# Side-chain replacements in a nanobody against a TfoX domain protein

The target is a TfoX N-terminal domain-containing protein from Myxococcia, and the sequence used may cover only one domain. The site is a largely helical surface where hydrophobic valine and leucine lie among charged glutamates and arginines.

Target sequence: MERPSPETVAYYESALPDDPRSKPGQMFGHPCAYVNGNMFFGTFAQTVVARVGTERADELAAQDLRVFVPMSGRVWKEYVQVDRDEVPVERLRVLALEALEHTASLPPKAKKKAATKKAATKKAATKKAATKR

Starting nanobody (VHH): QVQLVETGGGLVQAGGSLRLSCAASGNTANVYLYGWYRQAPGKQRELVAAIFDTGSTVYADSVQGRFTISRDNAKNAVYLQMNSLTPEDTAVYFCNARSRYSSGSSRYADYWGQGTQVTVSS

The two are predicted to dock like this:
Amino acid sequence: MERPSPETVAYYESALPDDPRSKPGQMFGHPCAYVNGNMFFGTFAQTVVARVGTERADELAAQDLRVFVPMSGRVWKEYVQVDRDEVPVERLRVLALEALEHTASLPPKAKKKAATKKAATKKAATKKAATKR
Amino acid sequence: QVQLVETGGGLVQAGGSLRLSCAASGNTANVYLYGWYRQAPGKQRELVAAIFDTGSTVYADSVQGRFTISRDNAKNAVYLQMNSLTPEDTAVYFCNARSRYSSGSSRYADYWGQGTQVTVSS
Repeated sequence: MERPSPETVAYYESALPDDPRSKPGQMFGHPCAYVNGNMFFGTFAQTVVARVGTERADELAAQDLRVFVPMSGRVWKEYVQVDRDEVPVERLRVLALEALEHTASLPPKAKKKAATKKAATKKAATKKAATKR
Repeated sequence: QVQLVETGGGLVQAGGSLRLSCAASGNTANVYLYGWYRQAPGKQRELVAAIFDTGSTVYADSVQGRFTISRDNAKNAVYLQMNSLTPEDTAVYFCNARSRYSSGSSRYADYWGQGTQVTVSS
């Protein structure tokens, strides 16, 4: 999986909400942000993704954005994907805050124990495989 | 249905200030976001500032530190205080309201005012 470039990370960070509910994390090893244990905004390769809910994601995809399909091929129905610099930063800032509020309204999720990089990944994968990626 | 009426535009010299007002009426209960956009001749409409019902604000980088968006919920009014104006701020300024379609829906509807002209002379 391609790592986000410094320019992609800068684009993401320019729109990351300054909100105490936003907690840093990783998705597929890429910088992202969580609220109540649910990912709402992040990087994926040279794009930024935002969890806005299925209805809003479909509406945006019908207009000028697209629904997020990670390299696994699974459609993540609640998420939109934005190429680096595809939209002005101020629009991305509004999208990120909309994603924060949508995702904050969802049931809290216990943060998966991020394995230490070496030991826990094998063990965790077998027990809670139903948890959505 | 939300109706928006902008006032406060006009001609001002560079370095000056203006305050725009937007009166919102109609079915405003589900409005979660108010915004100010602007459109200069030959350019696309761009977001200037927005304010969420949570109090969170967004600014375009070009206006950060010079413009302040605020709202008065009792009056259903939204304001844009514009300081240190430059000719590059010349545009028609539009008020926007974004409303949820219904409880539980993540879909939104946008409503727009008619716009008010701001002209900054050098």

All structures and binding effects here are computed, not measured. Numbering is sequential along each chain rather than following an antibody scheme.

Initially, the nanobody's CDR2 loop covers target V94 and L97, while CDR1 reaches target E98 and CDR3 meets target E55 and R56. Framework residues lie against target E90, and binder D61 forms a salt bridge with target R93. Each mutant is built from, and compared with, the current lead, which begins as this starting design.

## Mutant 1: F52L

Binder F52, in CDR2, rests against target V94, L97 and E98. What happens with leucine there?

Prediction: The mutant is far inferior by the score. Leucine touches target L97 and E101 but leaves V94 and E98, and binder Y32 loses its hydrogen bond to target E98. The broad ring probably covers this patch better than a branched chain.

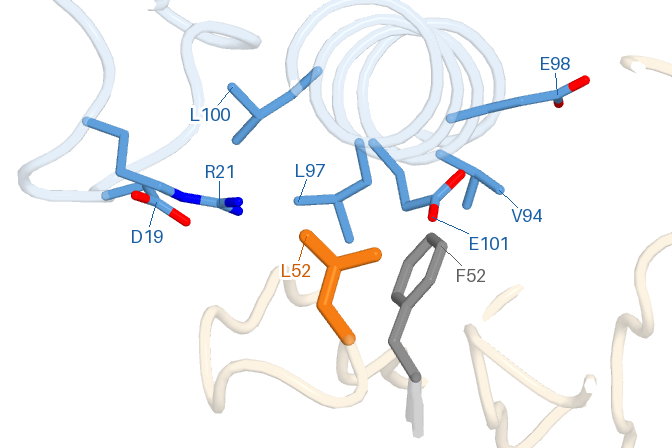
F52L near target V94, L97, E98 and E101, with the old side chain gray, the new one orange and target residues blue. Throughout, dashed lines are the polar contacts of just the one model drawn; the text follows the consensus of the predictions, so the two can differ.

## Mutant 2: S56L

Binder S56, in CDR2, lies against target L97. How does a larger, hydrophobic residue fare?

Prediction: The replacement is predicted to be very harmful. Leucine only grazes target D19 and L97, suggesting that its bulk finds no snug place here.

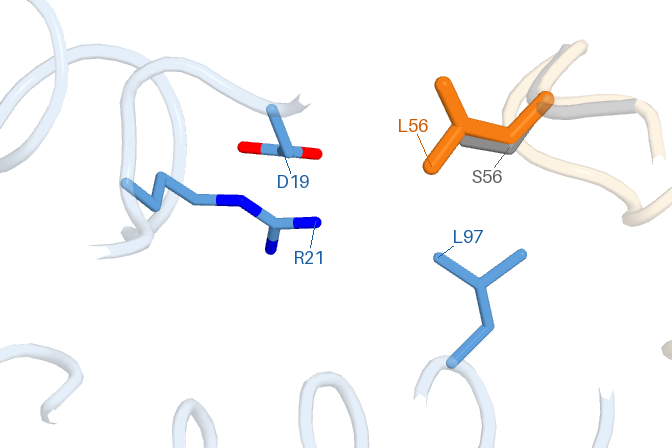
S56L beside target D19, R21 and L97.

## Mutant 3: Y32F, F52E, T57K

Binder Y32 in CDR1 touches and hydrogen-bonds to target E98, F52 covers the hydrophobic patch, and T57 in CDR2 has no lasting contact. What follows from replacing all three?

Prediction: By the score, this mutant is much inferior. Binder F32 moves against target E101, and K57 stays unengaged. Binder E52 forms a salt bridge with target R21 but approaches the like-charged D19. Uncovering the hydrophobic patch is a plausible cost, though the effects cannot be separated.

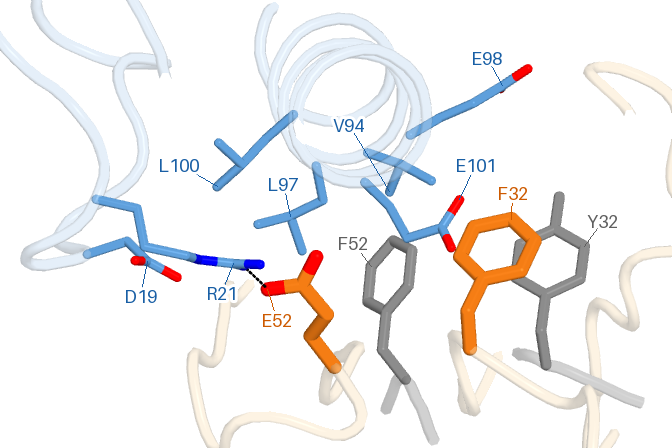
F52E and Y32F with target D19, R21, V94, L97, E98 and E101.

## Mutant 4: V58L, S106H, Y108S

Binder V58 in CDR2 touches target E90, R93 and V94. In CDR3, S106 touches target G53 and hydrogen-bonds to the backbone of target R56, while Y108 meets target R56 and E98. What does this combination do?

Prediction: It is predicted to be strongly harmful. The nanobody cannot be placed reliably, so neither new contacts nor a responsible replacement can be identified.

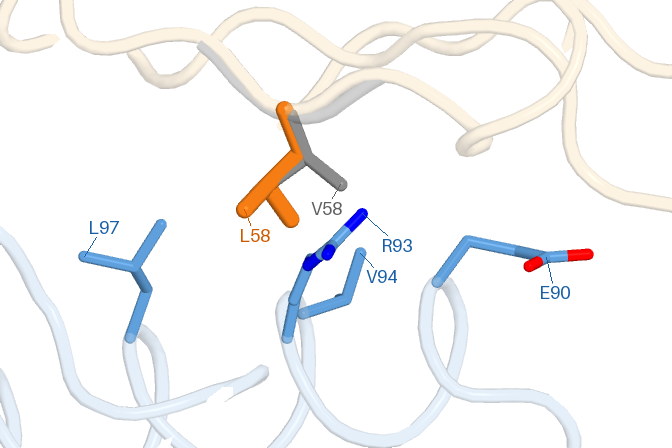
V58L, laid onto the earlier pose, near target E90, R93, V94 and L97.

## Mutant 5: R107N

Binder R107, in CDR3, lies along target E55. What is the effect of a shorter, neutral side chain?

Prediction: The result is far inferior by the score. The nanobody shifts, asparagine merely brushes target E59, and binder S105 loses its hydrogen bond to target E55. Arginine's length and charge may help position the loop on this acidic surface.

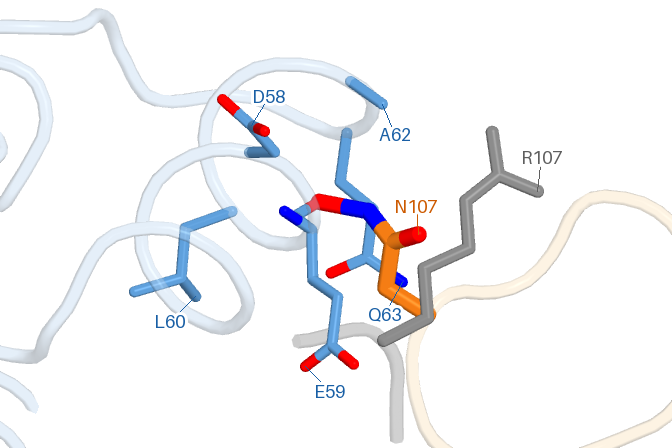
R107N near target D58, E59 and Q63, with the old binder laid onto the new pose.

## Mutant 6: T54S

Binder T54, in CDR2, makes only glancing contact with target E101. What does removing its methyl group do?

Prediction: This is predicted to be very harmful. Serine keeps the same faint contact, so the interface offers no explanation.

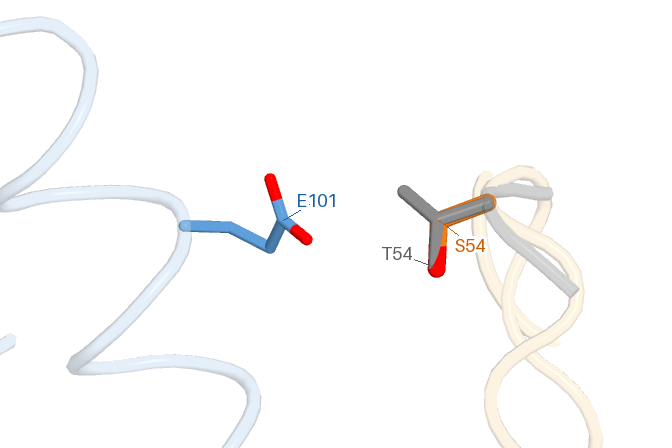
T54S beside target E101.

## Mutant 7: T54G

Glycine removes the side chain with which binder T54 skims target E101. How does it compare?

Prediction: The mutant is inferior by the score, though less severely than the serine version. Glycine has no persistent target contact. Threonine's branched side chain might help shape the loop.

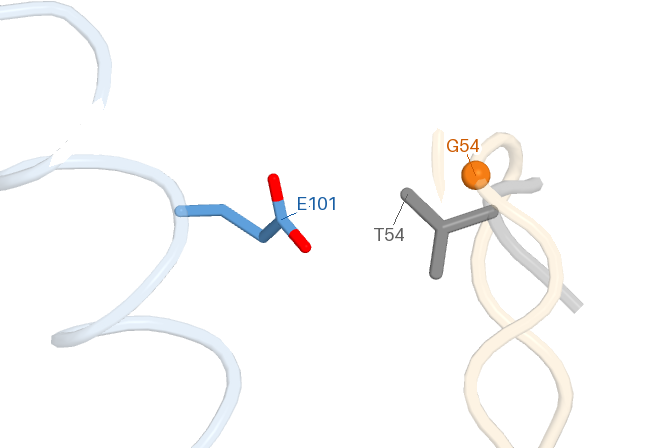
T54G beside target E101.

## Mutant 8: T54Y

What if tyrosine takes the place of binder T54 and its light contact with target E101?

Prediction: A large harmful effect is predicted. Tyrosine lies against target E101 and hydrogen-bonds to it, but binder F52 leaves target V94 and binder S56 leaves target L97. The new bond apparently comes at the expense of neighboring packing.

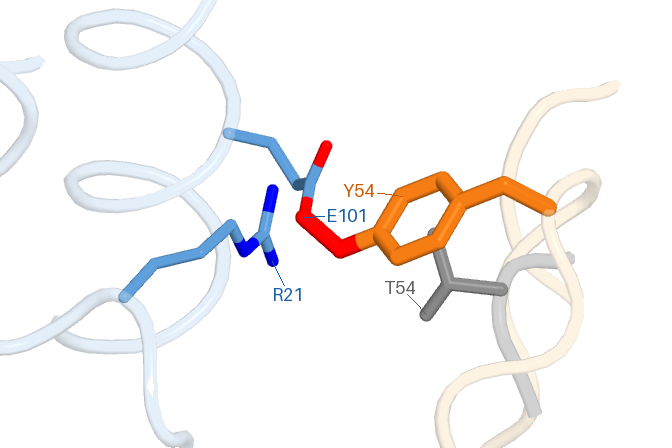
T54Y with target R21 and E101.

## Mutant 9: F52M

How does flexible methionine compare with binder F52 across target V94, L97 and E98?

Prediction: It is much inferior by the score. Methionine retains only target L97, although binder L47 now reaches target V94. As with leucine, hydrophobicity alone seems insufficient.

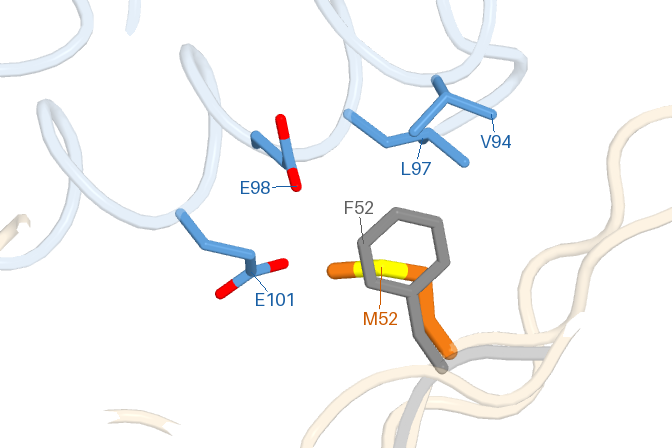
F52M near target V94, L97, E98 and E101.

## Mutant 10: Y59R, S105G, S106P

The backbone of binder Y59, in CDR2, hydrogen-bonds to target R93. Binder S105 bonds to target E55, and S106 to the backbone of target R56. What comes of replacing them together?

Prediction: The set is predicted to be highly harmful, and no dependable binding arrangement emerges. Glycine and proline remove both serine hydroxyls and may reshape CDR3, but no individual cause is established.

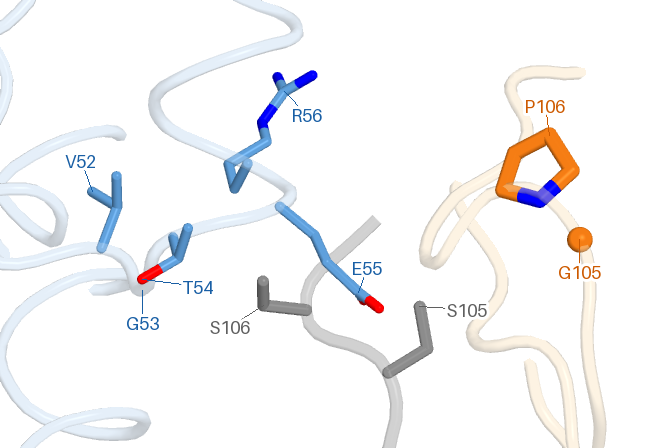
S106P and S105G, laid onto the earlier pose, near target G53, E55 and R56.

## Mutant 11: Y32L, T57M, Y108N

Binder Y32 hydrogen-bonds to target E98, T57 has no regular partner, and Y108 rests on target R56 and E98. How do these replacements fare together?

Prediction: The mutant is superior by the score and becomes the current lead, with all three carried forward. Binder L32 meets target E101, M57 stays unengaged, and N108 grazes target E59. Binder L33 now touches target E98, and binder R98 lies against target R56, while the hydrogen bonds from binder Y59 and S105 disappear. Removing two bulky rings may let the loops resettle, but no single replacement can be credited.

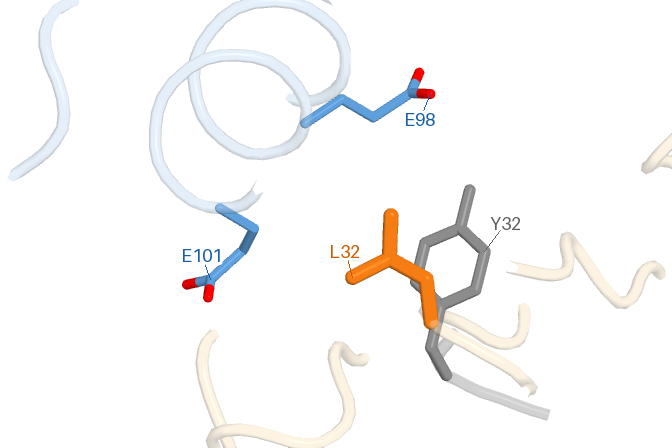
Y32L with target E98 and E101.

## Mutant 12: L33Y, F52Y, Y101N

In the current lead, CDR1 residue L33 touches target E98, and binder F52 spans target V94, L97 and E98. Binder Y101, in CDR3, rests on target E55 and R56 and hydrogen-bonds to target E59. What does changing all three do?

Prediction: The combination is predicted to be very harmful. Its placement is too uncertain to read contacts from, and any one replacement's effect is hidden by the others.

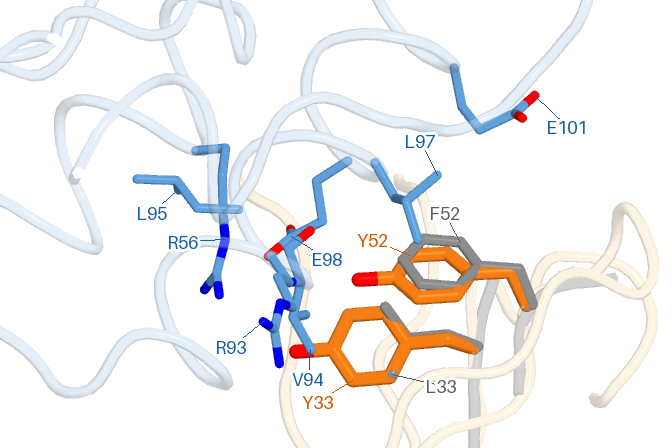
F52Y and L33Y, laid onto the earlier pose, near target V94, L97 and E98.

## Mutant 13: L32D, A50I, N108Y

Binder L32 touches target E101, A50 in CDR2 brushes target V94, and N108 skims target E59. What is the outcome here?

Prediction: The mutant is far inferior by the score and has no trustworthy pose. Aspartate could be repelled by target E101, or isoleucine could crowd the interface, but neither is tested alone.

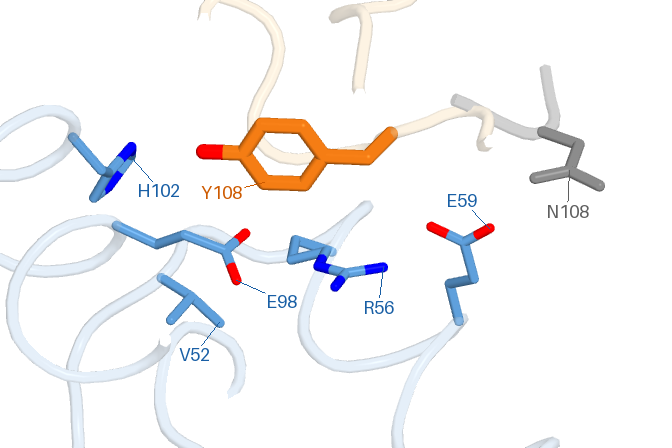
N108Y, laid onto the earlier pose, near target R56, E59 and E98.

## Mutant 14: F52L, Y101D, N108Y

Binder F52 covers the hydrophobic patch, Y101 engages target E55, R56 and E59, and N108 lightly meets target E59. How does this set compare?

Prediction: It is predicted to be severely harmful. The nanobody shifts, and Y108 regains target R56 and E98, but L52 keeps only target L97 and D101 has no stable contact. Losing the rings at binder positions 52 and 101 probably outweighs the gain.

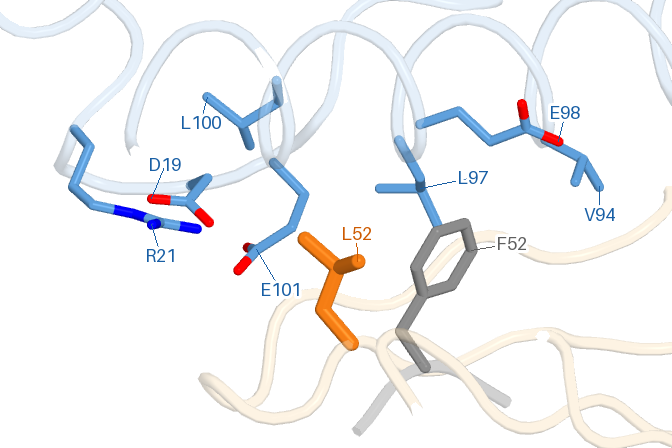
F52L with target R21, V94, L97 and E98.

## Mutant 15: L33H

Binder L33 lies against target E98. What does histidine do in its place?

Prediction: By the score, the mutant is greatly inferior. With no reliable pose, there are no contacts to explain why.

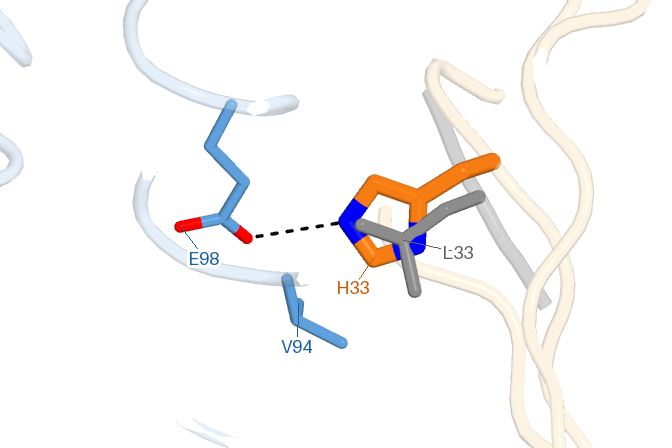
L33H near target V94 and E98.

## Mutant 16: L33Y

What happens when tyrosine alone replaces binder L33 next to target E98?

Prediction: The replacement is predicted to be helpful and joins the current lead. Tyrosine lies against target V94 and E98 and hydrogen-bonds to E98. It probably combines hydrophobic cover with a polar reach that histidine lacks. The gain comes despite lost salt bridges from binder R98 to target E98 and from binder D110 to target R56. Mutant 12's decline therefore likely involves its other replacements.

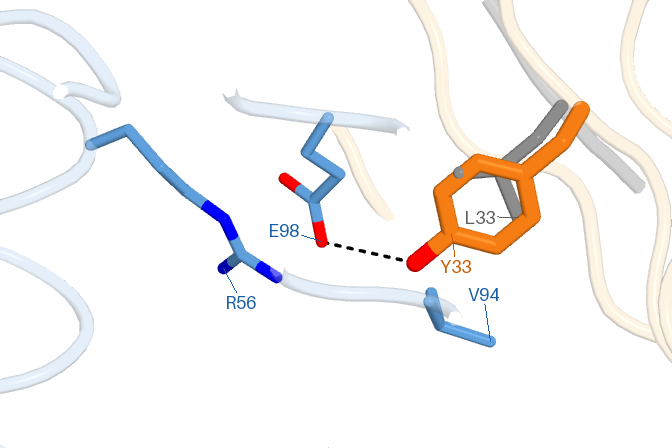
L33Y with target R56, V94 and E98.

## Mutant 17: R98Q

Binder R98, in CDR3, forms a salt bridge with target E59 and lies against the like-charged target R56. What is the effect of neutral glutamine?

Prediction: The mutant is far inferior by the score, and its position on the target is unresolved. The salt bridge may be worth more than any repulsion relieved.

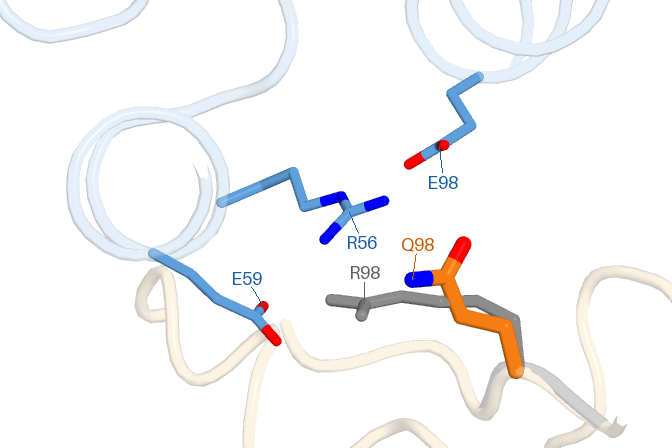
R98Q, laid onto the earlier pose, near target R56, E59 and E98.

## Mutant 18: F52L

Binder F52 still covers target V94, L97 and E98, with binder Y33 now sharing that surface. How does leucine fare in this setting?

Prediction: It is predicted to be very harmful, leaving no convincing pose. The tyrosine apparently cannot stand in for the phenylalanine ring.

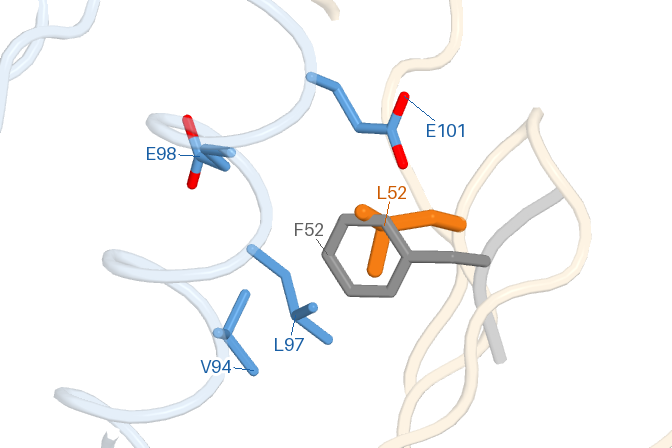
F52L near target V94, L97, E98 and E101.

## What this target wants

The best design is mutant 16, carrying Y32L, L33Y, T57M and Y108N. It is superior to the start by the score, and its interface is predicted with confidence.

Final nanobody: QVQLVETGGGLVQAGGSLRLSCAASGNTANVLYYGWYRQAPGKQRELVAAIFDTGSMVYADSVQGRFTISRDNAKNAVYLQMNSLTPEDTAVYFCNARSRYSSGSSRNADYWGQGTQVTVSS

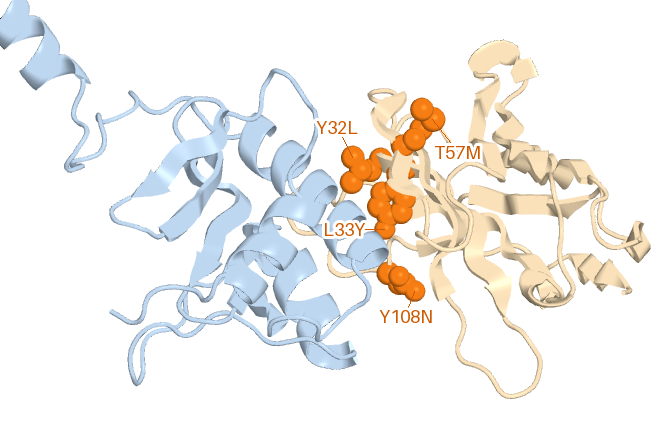
The final complex, with the target pale blue, the binder pale orange and side chains that differ from the start as orange spheres.

The predictions favor aromatic cover for the target's hydrophobic patch: binder F52 across target V94, L97 and E98, and binder Y33 over target V94 with a hydrogen bond to E98. Nearby, they favor threonine at binder position 54 and a small serine at 56. Binder L47, V58, A60 and D61 hold the region around target E90 and R93, though none is tested alone.

In CDR3, the predictions favor positively charged R98 paired with target E59, and R107 is preferred to asparagine in the starting design. Binder Y101 covers target E55 and R56, but its importance, like the benefit of L32, M57 and N108, rests on combined replacements.

They disfavor replacing binder F52 with a non-aromatic residue, putting histidine at 33, neutralizing those arginines, and adding bulk at 54 or 56, even when that buys a new hydrogen bond.